# Tuning a Nanobody Against a DjlA-Domain Protein

The target was a co-chaperone DjlA N-terminal domain-containing protein from Bacteroidota, possibly one domain of a larger chain.

Target sequence: MDYQEFFIETGRLFYAVAMADGEVQPSEQSLILDIIRRNLKELESSSDAFGTANAYYTEFEMERLIDFKVEPIEAFNSFVDFATENLSDISPELRLQLLQMAENVAESWNGVEHSEHDLLERLKKTLGVK

Starting nanobody: QVQLVESGGGLVQAGGSLRLSCAVSGRTVRRYSTGWFRQAPGKEREFVAGILAYRDKTYVADSAKGRFTISRDNAKNSVYLQMDSLKPEDTALYYCAAVPALFLDDPDNPGNYQYWGQGTQVTVSS

Modelled complex:
């Protein structure tokens, strides 16, 4: 598995879950990025397989997706296609971490909306996690 | 890995039509923003048309507007360039290019594309 691509696609996943119900106001962009940085820090702390330089790809991709106003569903579908093509390279442990991080991002917005719930259910199916 | 293979080039008379195909292998085509570029002898490679990953947003160079149409067929894992009302100045080697990006900041810039095909020759006679 290409770890650079993995971190880019993880950024697309987090963007999609954070932005599922609409555009973020400029004043809210810093808050969303802070939530994601905290989750990436937890991921980096839990695994030596991830270099610090690789984690910056996630954040950078999210900033560009916000700037270009990419539709959340398109970013989500990109992650799904990547994960489907590489599923055997994503360990069961990493799949659970990805799901937990996506849930944390979704919950950090005042509750989980209908759109985010649908995305989280699709993520569970894609990763083969209950 | 992604591999791009162009086909459909050939010799055609001015006013005629051709359809170029870019077959994508190794990955699903919808993941990629895709562009067509062309290069005539002694000239720089120039953008012709592009299409974004996952959506129908397209870009067409001014020289091709109204004559060329880019499209994607996910079932055939391919991108197409329909070229109508061909002119002798359309004579060039046509390249398919792709990048796994959900946006194109500058679709005209070849440096924004990561994967390239080998090209297919289009020759338009007067």
């Amino acid at each position: 598995m290409d770890y650079q691509e993995f971190f880019i696609e993880t950024g697309r996943l987090f963007y999609a879950v954070a932005m599922a119900d609409g555009e973020v106001q400029p004043s809210e962009q810093s808050l969303i990025l802070d939530i994601i940085r905290r989750n990436l820090k937890e991921l980096e702390s839990s695994s030596d397989a991830f270099g610090t330089a690789n984690a910056y790809y996630t954040e950078f991709e999210m900033e560009r997706l916000i700037d270009f106003k990419v539709e959340p569903i398109e970013a989500f579908n990109s992650f799904v296609d990547f994960a489907t093509e590489n599923l055997s390279d994503i360990s069961p442990e990493l799949r659970l971490q990805l799901l937990q991080m996506a849930e944390n991002v979704a919950e950090s917005w005042n509750g989980v909306e209908h759109s985010e719930h649908d995305l989280l259910e699709r993520l569970k199916k894609t990763l083969g996690v209950k | 890995q992604v591999q791009l293979v162009e086909s459909g080039g050939g010799l055609v008379q001015a006013g005629g039509s051709l359809r170029l195909s870019c077959a994508v292998s190794g990955r699903t085509v919808r993941r990629y923003s895709t562009g067509w570029f062309r290069q005539a002898p002694g000239k720089e490679r120039e953008f012709v048309a592009g299409i974004l990953a996952y959506r129908d947003k397209t870009y067409v160079a001014d020289s091709a507007k109204g004559r060329f149409t880019i499209s994607r067929d996910n079932a055939k894992n391919s991108v197409y360039l329909q070229m109508d009302s061909l002119k002798p100045e359309d004579t060039a080697l046509y390249y398919c290019a792709a990048v796994p990006a959900l946006f194109l900041d500058d679709p005209d810039n070849p440096g924004n594309y990561q994967y390239w095909g080998q090209g297919t020759q289009v020759t338009v006679s007067s």

All structures and binding outcomes here were computed, not measured. Numbering runs sequentially along each chain, without an antibody scheme.

The site was mostly helical. The binder's CDR1 faced an acidic stretch of the target (Glu5, Glu9, Asp81 and Glu85), while CDR2 lay near Glu74 and Ser78. CDR3 covered a greasier patch of target residues Leu65, Phe68, Val70 and Ala75, bordered by Arg12 and Arg64. Each variant was built on the running best and compared with it.

## 1. Asp105Thr

With Asp105Thr applied to the binder, predicted binding stayed flat. The CDR3 aspartate had rested against target Phe68, which threonine only grazed. That contact apparently mattered little, and the starting design remained the running best.

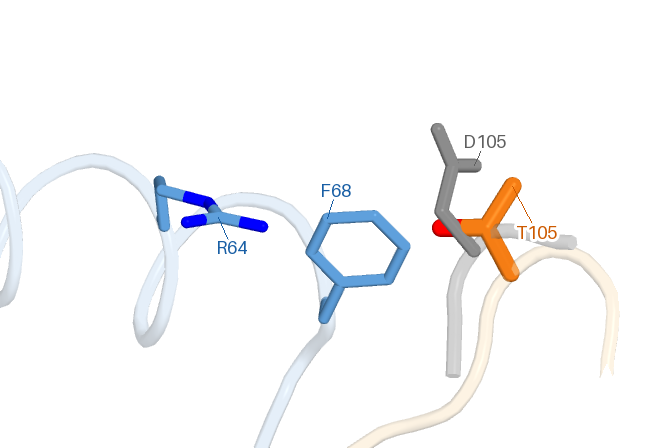
Asp105Thr near target Arg64 and Phe68, with the old side chain gray, the new one orange and target residues blue. Throughout, dashed lines are the polar contacts of just the one model drawn; the text goes by what most predictions agree on, which may be fewer bonds.

## 2. Arg30Gln

My read on Arg30Gln from the prediction: probably no real difference in affinity. Neutral glutamine gave up a CDR1 salt bridge to target Asp81, and binder Tyr54 stopped packing against the same aspartate. These contacts seemed dispensable in this pose, but with nothing gained, Arg30 stayed.

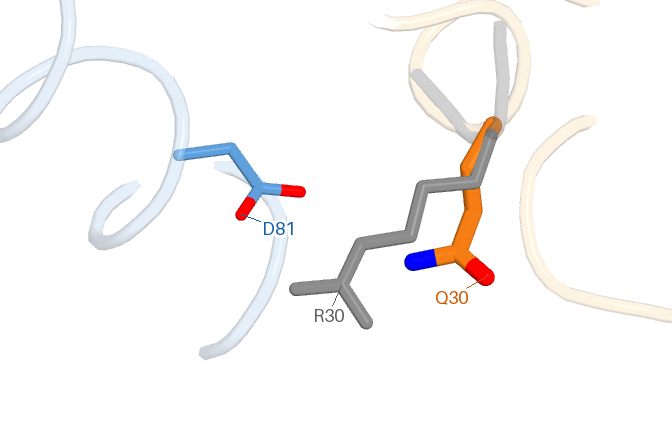
Arg30Gln beside target Asp81.

## 3. Phe103Tyr

The predicted consequence of Phe103Tyr was strengthened binding. Phenylalanine had lain against target Arg64, Leu65 and Phe68. Tyrosine kept the Arg64 and Phe68 contacts and hydrogen-bonded to target Glu61, while binder Asp105 gained a salt bridge to Arg64.

A ring tipped with a hydroxyl plausibly suits a hydrophobic patch with a charged rim. This variant became the running best.

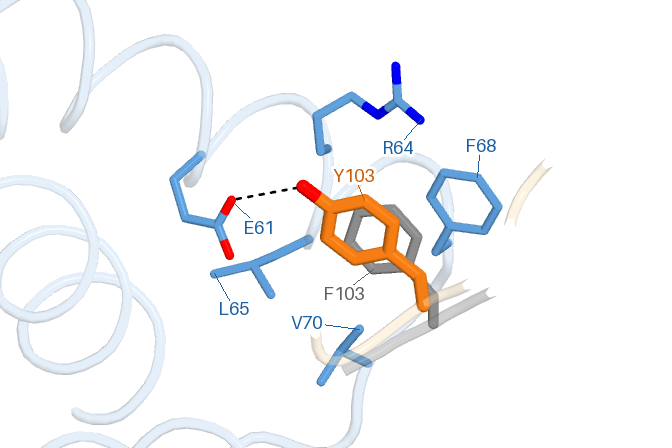
Phe103Tyr among target Glu61, Arg64, Leu65, Phe68 and Val70.

## 4. Leu102Pro

When Leu102Pro was applied, predicted binding went down sharply. Leucine had nestled among target Arg12, Leu65, Val70, Ala75 and Ser78, whereas the variant could not be placed reliably. Proline is shorter and constrains the backbone, so it probably could not fill that space. Leu102 was kept.

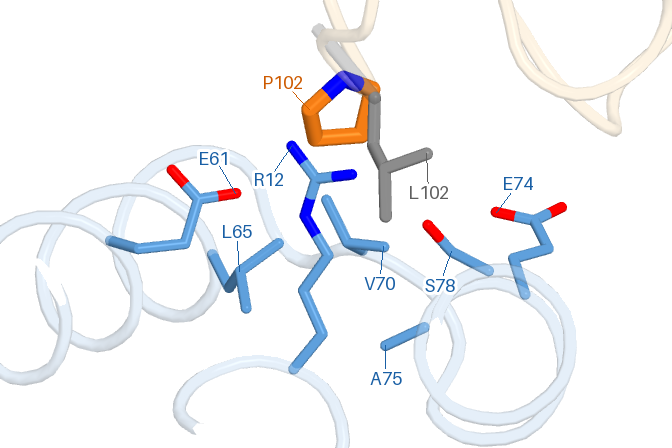
Leu102Pro laid onto the earlier design's pose, near target Arg12, Leu65, Val70 and Ala75.

## 5. Thr28Ser, Arg55Gly and Asp105Glu

My read on Thr28Ser, Arg55Gly and Asp105Glu together: probably a gain in modelled affinity. Serine lost threonine's faint touch on target Glu85, and glycine gave up most of arginine's contact with target Glu74. Binder Tyr54 also lost its hydrogen bond to the backbone of target Asn77. Glu105, like aspartate, paired with target Arg64 and leaned on Phe68.

These contacts do not explain the gain, and no single mutation can be credited. All three entered the running best.

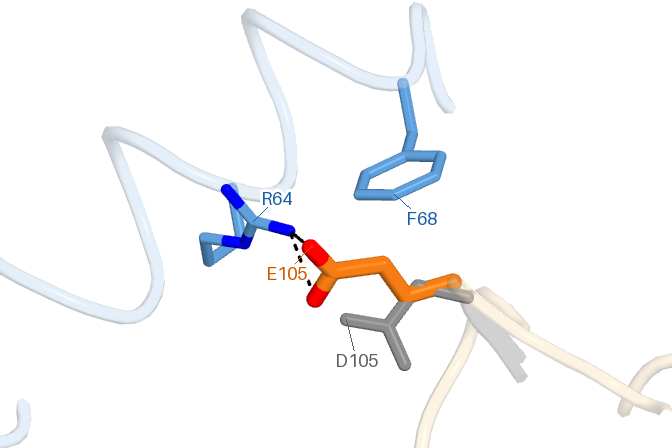
Asp105Glu beside target Arg64 and Phe68.

## 6. Leu104His

The computed consequence of Leu104His was weakened binding. Leucine had only brushed target Phe68, and histidine found no lasting partner, yet the pose shifted. Binder Ser28 gained hydrogen bonds to target Asp81 and Glu85, but Arg27 lost its salt bridge to target Glu5 and Tyr54 its hydrogen bond to Asp81.

Leucine may have helped shape CDR3, something contacts alone cannot show. It was retained.

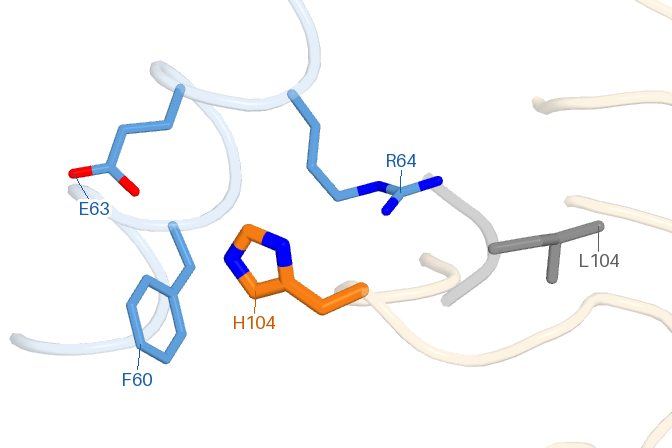
Leu104His near target Phe60, Glu63 and Arg64, with the old binder laid onto the new pose.

## 7. Tyr103Gln

With Tyr103Gln applied, predicted binding went down. Glutamine still met target Phe68 but lost the hydrogen bond to Glu61 and the packing against Arg64 and Leu65. A flexible amide was probably a poor substitute for a broad ring, and Tyr103 stayed.

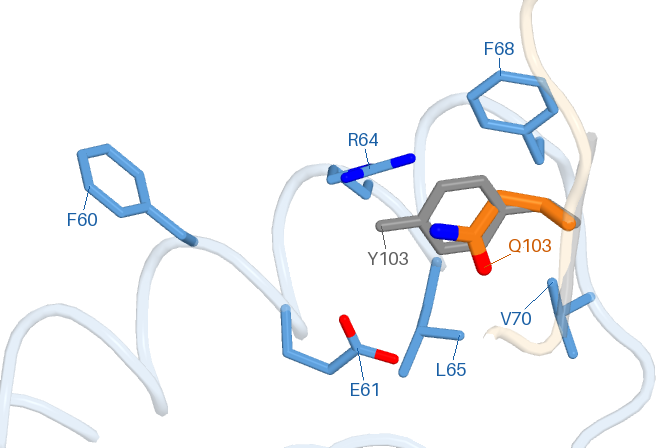
Tyr103Gln among target Glu61, Arg64, Leu65 and Phe68.

## 8. Leu102Thr

My read on Leu102Thr: probably a large loss in predicted affinity. As with proline, no trustworthy pose emerged. Threonine is shorter and more polar than leucine, so the shared problem may have been too little hydrophobic reach toward target Leu65, Val70 and Ala75. The running best was unchanged.

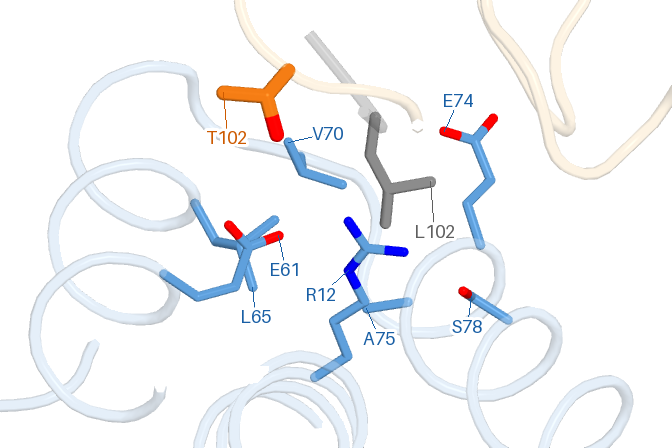
Leu102Thr laid onto the earlier design's pose, near target Arg12, Leu65, Val70 and Ala75.

## 9. Arg30Gln, Leu102Asn and Tyr103Ser

The predicted consequence of Arg30Gln, Leu102Asn and Tyr103Ser was greatly weakened binding. The variant removed the arginine paired with target Asp81, along with the large CDR3 side chains covering the hydrophobic patch, and its placement became uncertain.

Arg30Gln alone had been tolerated, which cast suspicion on the CDR3 mutations, though their effects could not be separated. None was carried forward.

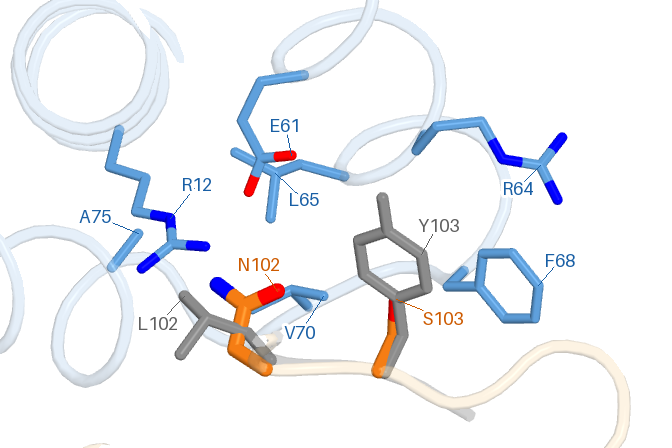
Leu102Asn and Tyr103Ser laid onto the earlier design's pose, near target Arg12, Glu61, Leu65 and Phe68.

## 10. Pro100Tyr

When Pro100Tyr was applied, predicted binding went up. Proline had offered a backbone hydrogen bond to target Arg12. Tyrosine instead spread across target Glu5, Ile8, Glu9 and Arg12 and hydrogen-bonded to Glu9, probably making fuller use of this mixed polar and nonpolar surface.

The pose shifted too. Binder Arg31 lost its salt bridges to Glu5 and Glu9, and Tyr54 left target Glu74. In exchange, binder Arg27 paired with target Asp2, while Ser28 and Arg30 engaged target Glu85. This variant became the running best.

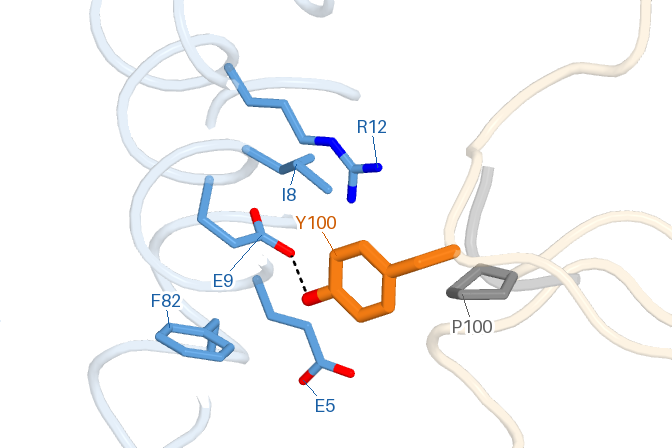
Pro100Tyr among target Glu5, Ile8, Glu9, Arg12 and Phe82.

## 11. Glu105Val

My read on Glu105Val: probably no real difference in computed affinity. In the shifted pose, glutamate no longer bridged to target Arg64 and simply rested against Phe68. Valine did the same, suggesting that the charge was unnecessary. Glu105 stayed.

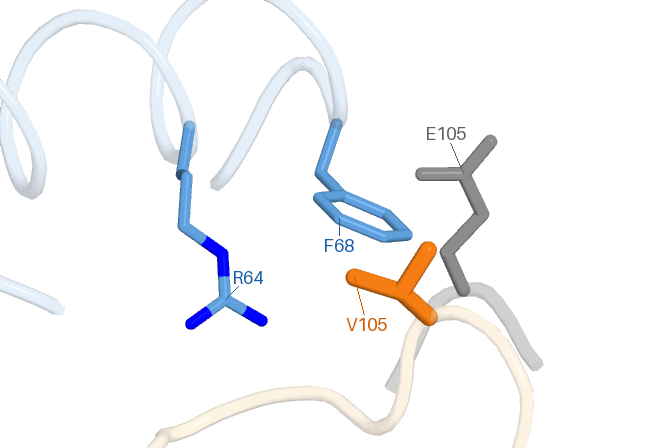
Glu105Val beside target Arg64 and Phe68.

## 12. Arg30Gly

The modelled consequence of Arg30Gly was much weaker binding. Arginine now bridged target Asp81 and Glu85, and glycine held neither. Binder Arg31 also lost its salt bridge to Asp81, Tyr32 its hydrogen bond to target Glu5, and Tyr100 its packing against target Glu9. Added packing by binder Tyr54 and Leu102 did not appear to compensate.

Arg30 had been replaceable by glutamine earlier, but the new pose seemed to depend on it more. It was kept.

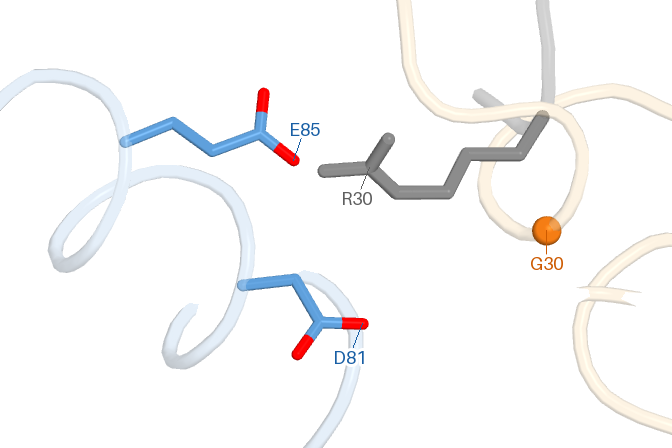
Arg30Gly beside target Asp81 and Glu85.

## 13. Glu105Ile

With Glu105Ile applied, predicted binding stayed flat. Isoleucine lay against target Phe68 just as glutamate and valine had. Extra hydrophobic bulk apparently found nothing more to bury, and the running best stood.

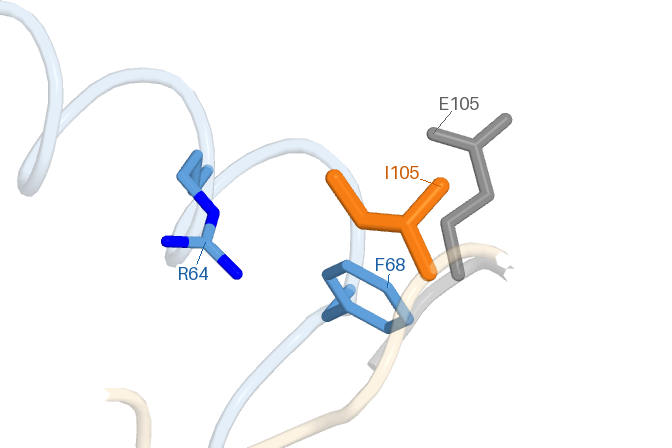
Glu105Ile beside target Arg64 and Phe68.

## 14. Tyr100Arg, Tyr103Phe and Leu104Ile

My read on Tyr100Arg, Tyr103Phe and Leu104Ile: probably a large loss in predicted affinity. Arg100 formed salt bridges with target Glu5 and Glu9, but gave up the Ile8 contact and brought positive charge close to target Arg12. Tyr103, which by now touched target Phe68 and Val70, had been hydrogen-bonded to Glu74. Phenylalanine lost that bond and settled against Arg64, Leu65 and Phe68.

Ile104 made no stable contact, and binder Arg27 lost its salt bridges to target Asp2 and Glu5. Charge repulsion and the missing hydroxyl were both plausible causes, but neither was isolated. The variant was set aside.

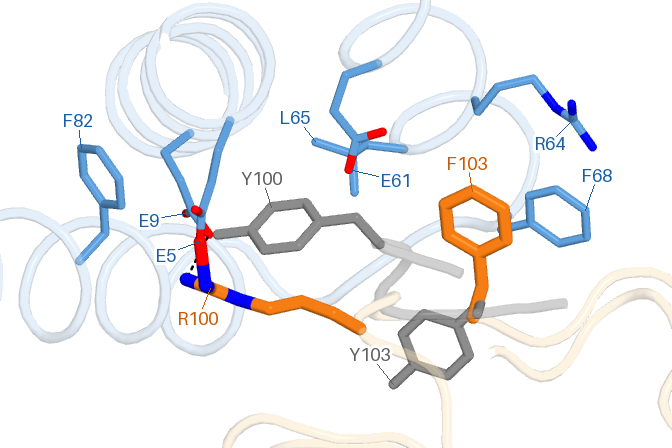
Tyr100Arg and Tyr103Phe near target Glu5, Glu9, Arg64, Leu65 and Phe68.

## 15. Tyr54Phe, Ala101Val and Leu104Thr

The predicted consequence of Tyr54Phe, Ala101Val and Leu104Thr was far weaker binding. Tyr54 had hydrogen-bonded to target Asp81. In a shifted pose, phenylalanine instead sat among target Arg12, Leu65, Val70, Glu74 and Ser78. Val101 pressed against target Ile8 and Arg64, where alanine had made little contact, and Thr104 lost leucine's light touch on target Phe68.

Meanwhile, CDR1 lost the links from Arg27 to target Asp2 and from Ser28 and Arg30 to target Glu85. The new packing may have come at the expense of these polar contacts, though no single mutation could be blamed. None was kept.

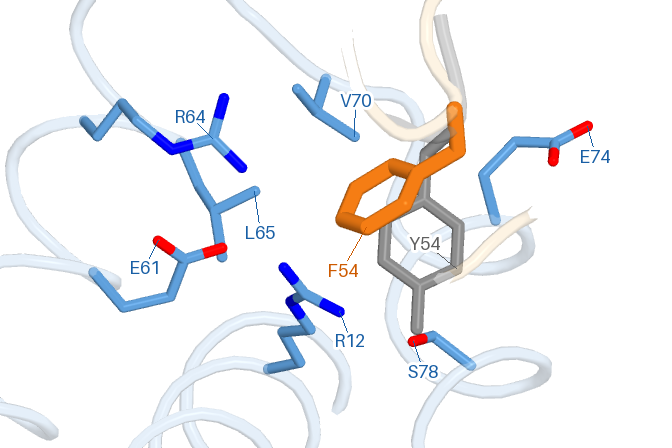
Tyr54Phe near target Arg12, Leu65, Val70, Glu74 and Ser78, with the old binder laid onto the new pose.

## 16. Arg30Val

When Arg30Val was applied, predicted binding went down. Valine only skimmed target Asp81 and could not replace the salt bridges to Asp81 and Glu85, although binder Arg27 gained packing against target Glu5. The loss was smaller than with glycine, perhaps because valine left the loop less floppy. Arg30 stayed.

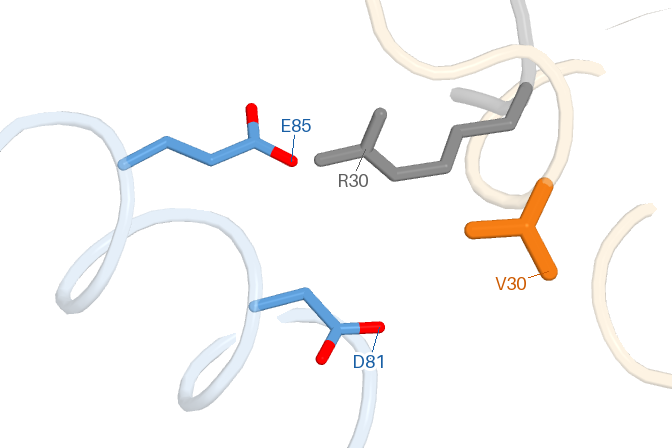
Arg30Val beside target Asp81 and Glu85.

## What the predictions favor

The overall best was variant 10, carrying Thr28Ser, Arg55Gly, Pro100Tyr, Phe103Tyr and Asp105Glu. It was predicted to bind far better than the start, with a confidently modelled interface.

Final nanobody: QVQLVESGGGLVQAGGSLRLSCAVSGRSVRRYSTGWFRQAPGKEREFVAGILAYGDKTYVADSAKGRFTISRDNAKNSVYLQMDSLKPEDTALYYCAAVYALYLEDPDNPGNYQYWGQGTQVTVSS

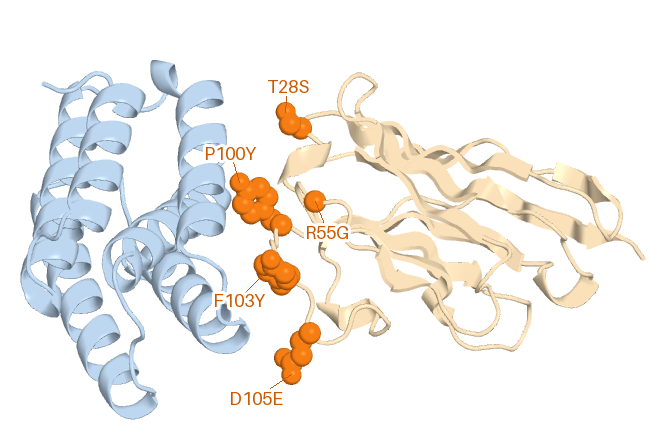
The final complex, with the target pale blue, the binder pale orange and side chains that differ from the start shown as orange spheres.

The predictions favored positive charge in CDR1, with binder Arg27 facing target Asp2 and Glu5, and Arg30 and Arg31 facing Asp81 and Glu85. Binder Ser28, Tyr32 and Tyr54 added hydrogen bonds to this acidic surface. Of these positions, only Arg30 was tested alone, and its value depended on the pose.

In CDR3, they favored tyrosines that both pack and hydrogen-bond: Tyr100 across target Ile8, Glu9 and Arg12, and Tyr103 beside target Phe68, Val70 and Glu74. Leucine was preferred at binder position 102, although its final packing was against target Arg12 and its replacements were tested only in the earlier pose. Position 105 tolerated acidic, polar and hydrophobic side chains.

The predictions argued against short or polar residues at binder position 102, losing the ring at 103, and removing Arg30 in the final pose. With less certainty, they also discouraged replacing Leu104, stripping the hydroxyl from Tyr54, or placing positive charge beside target Arg12.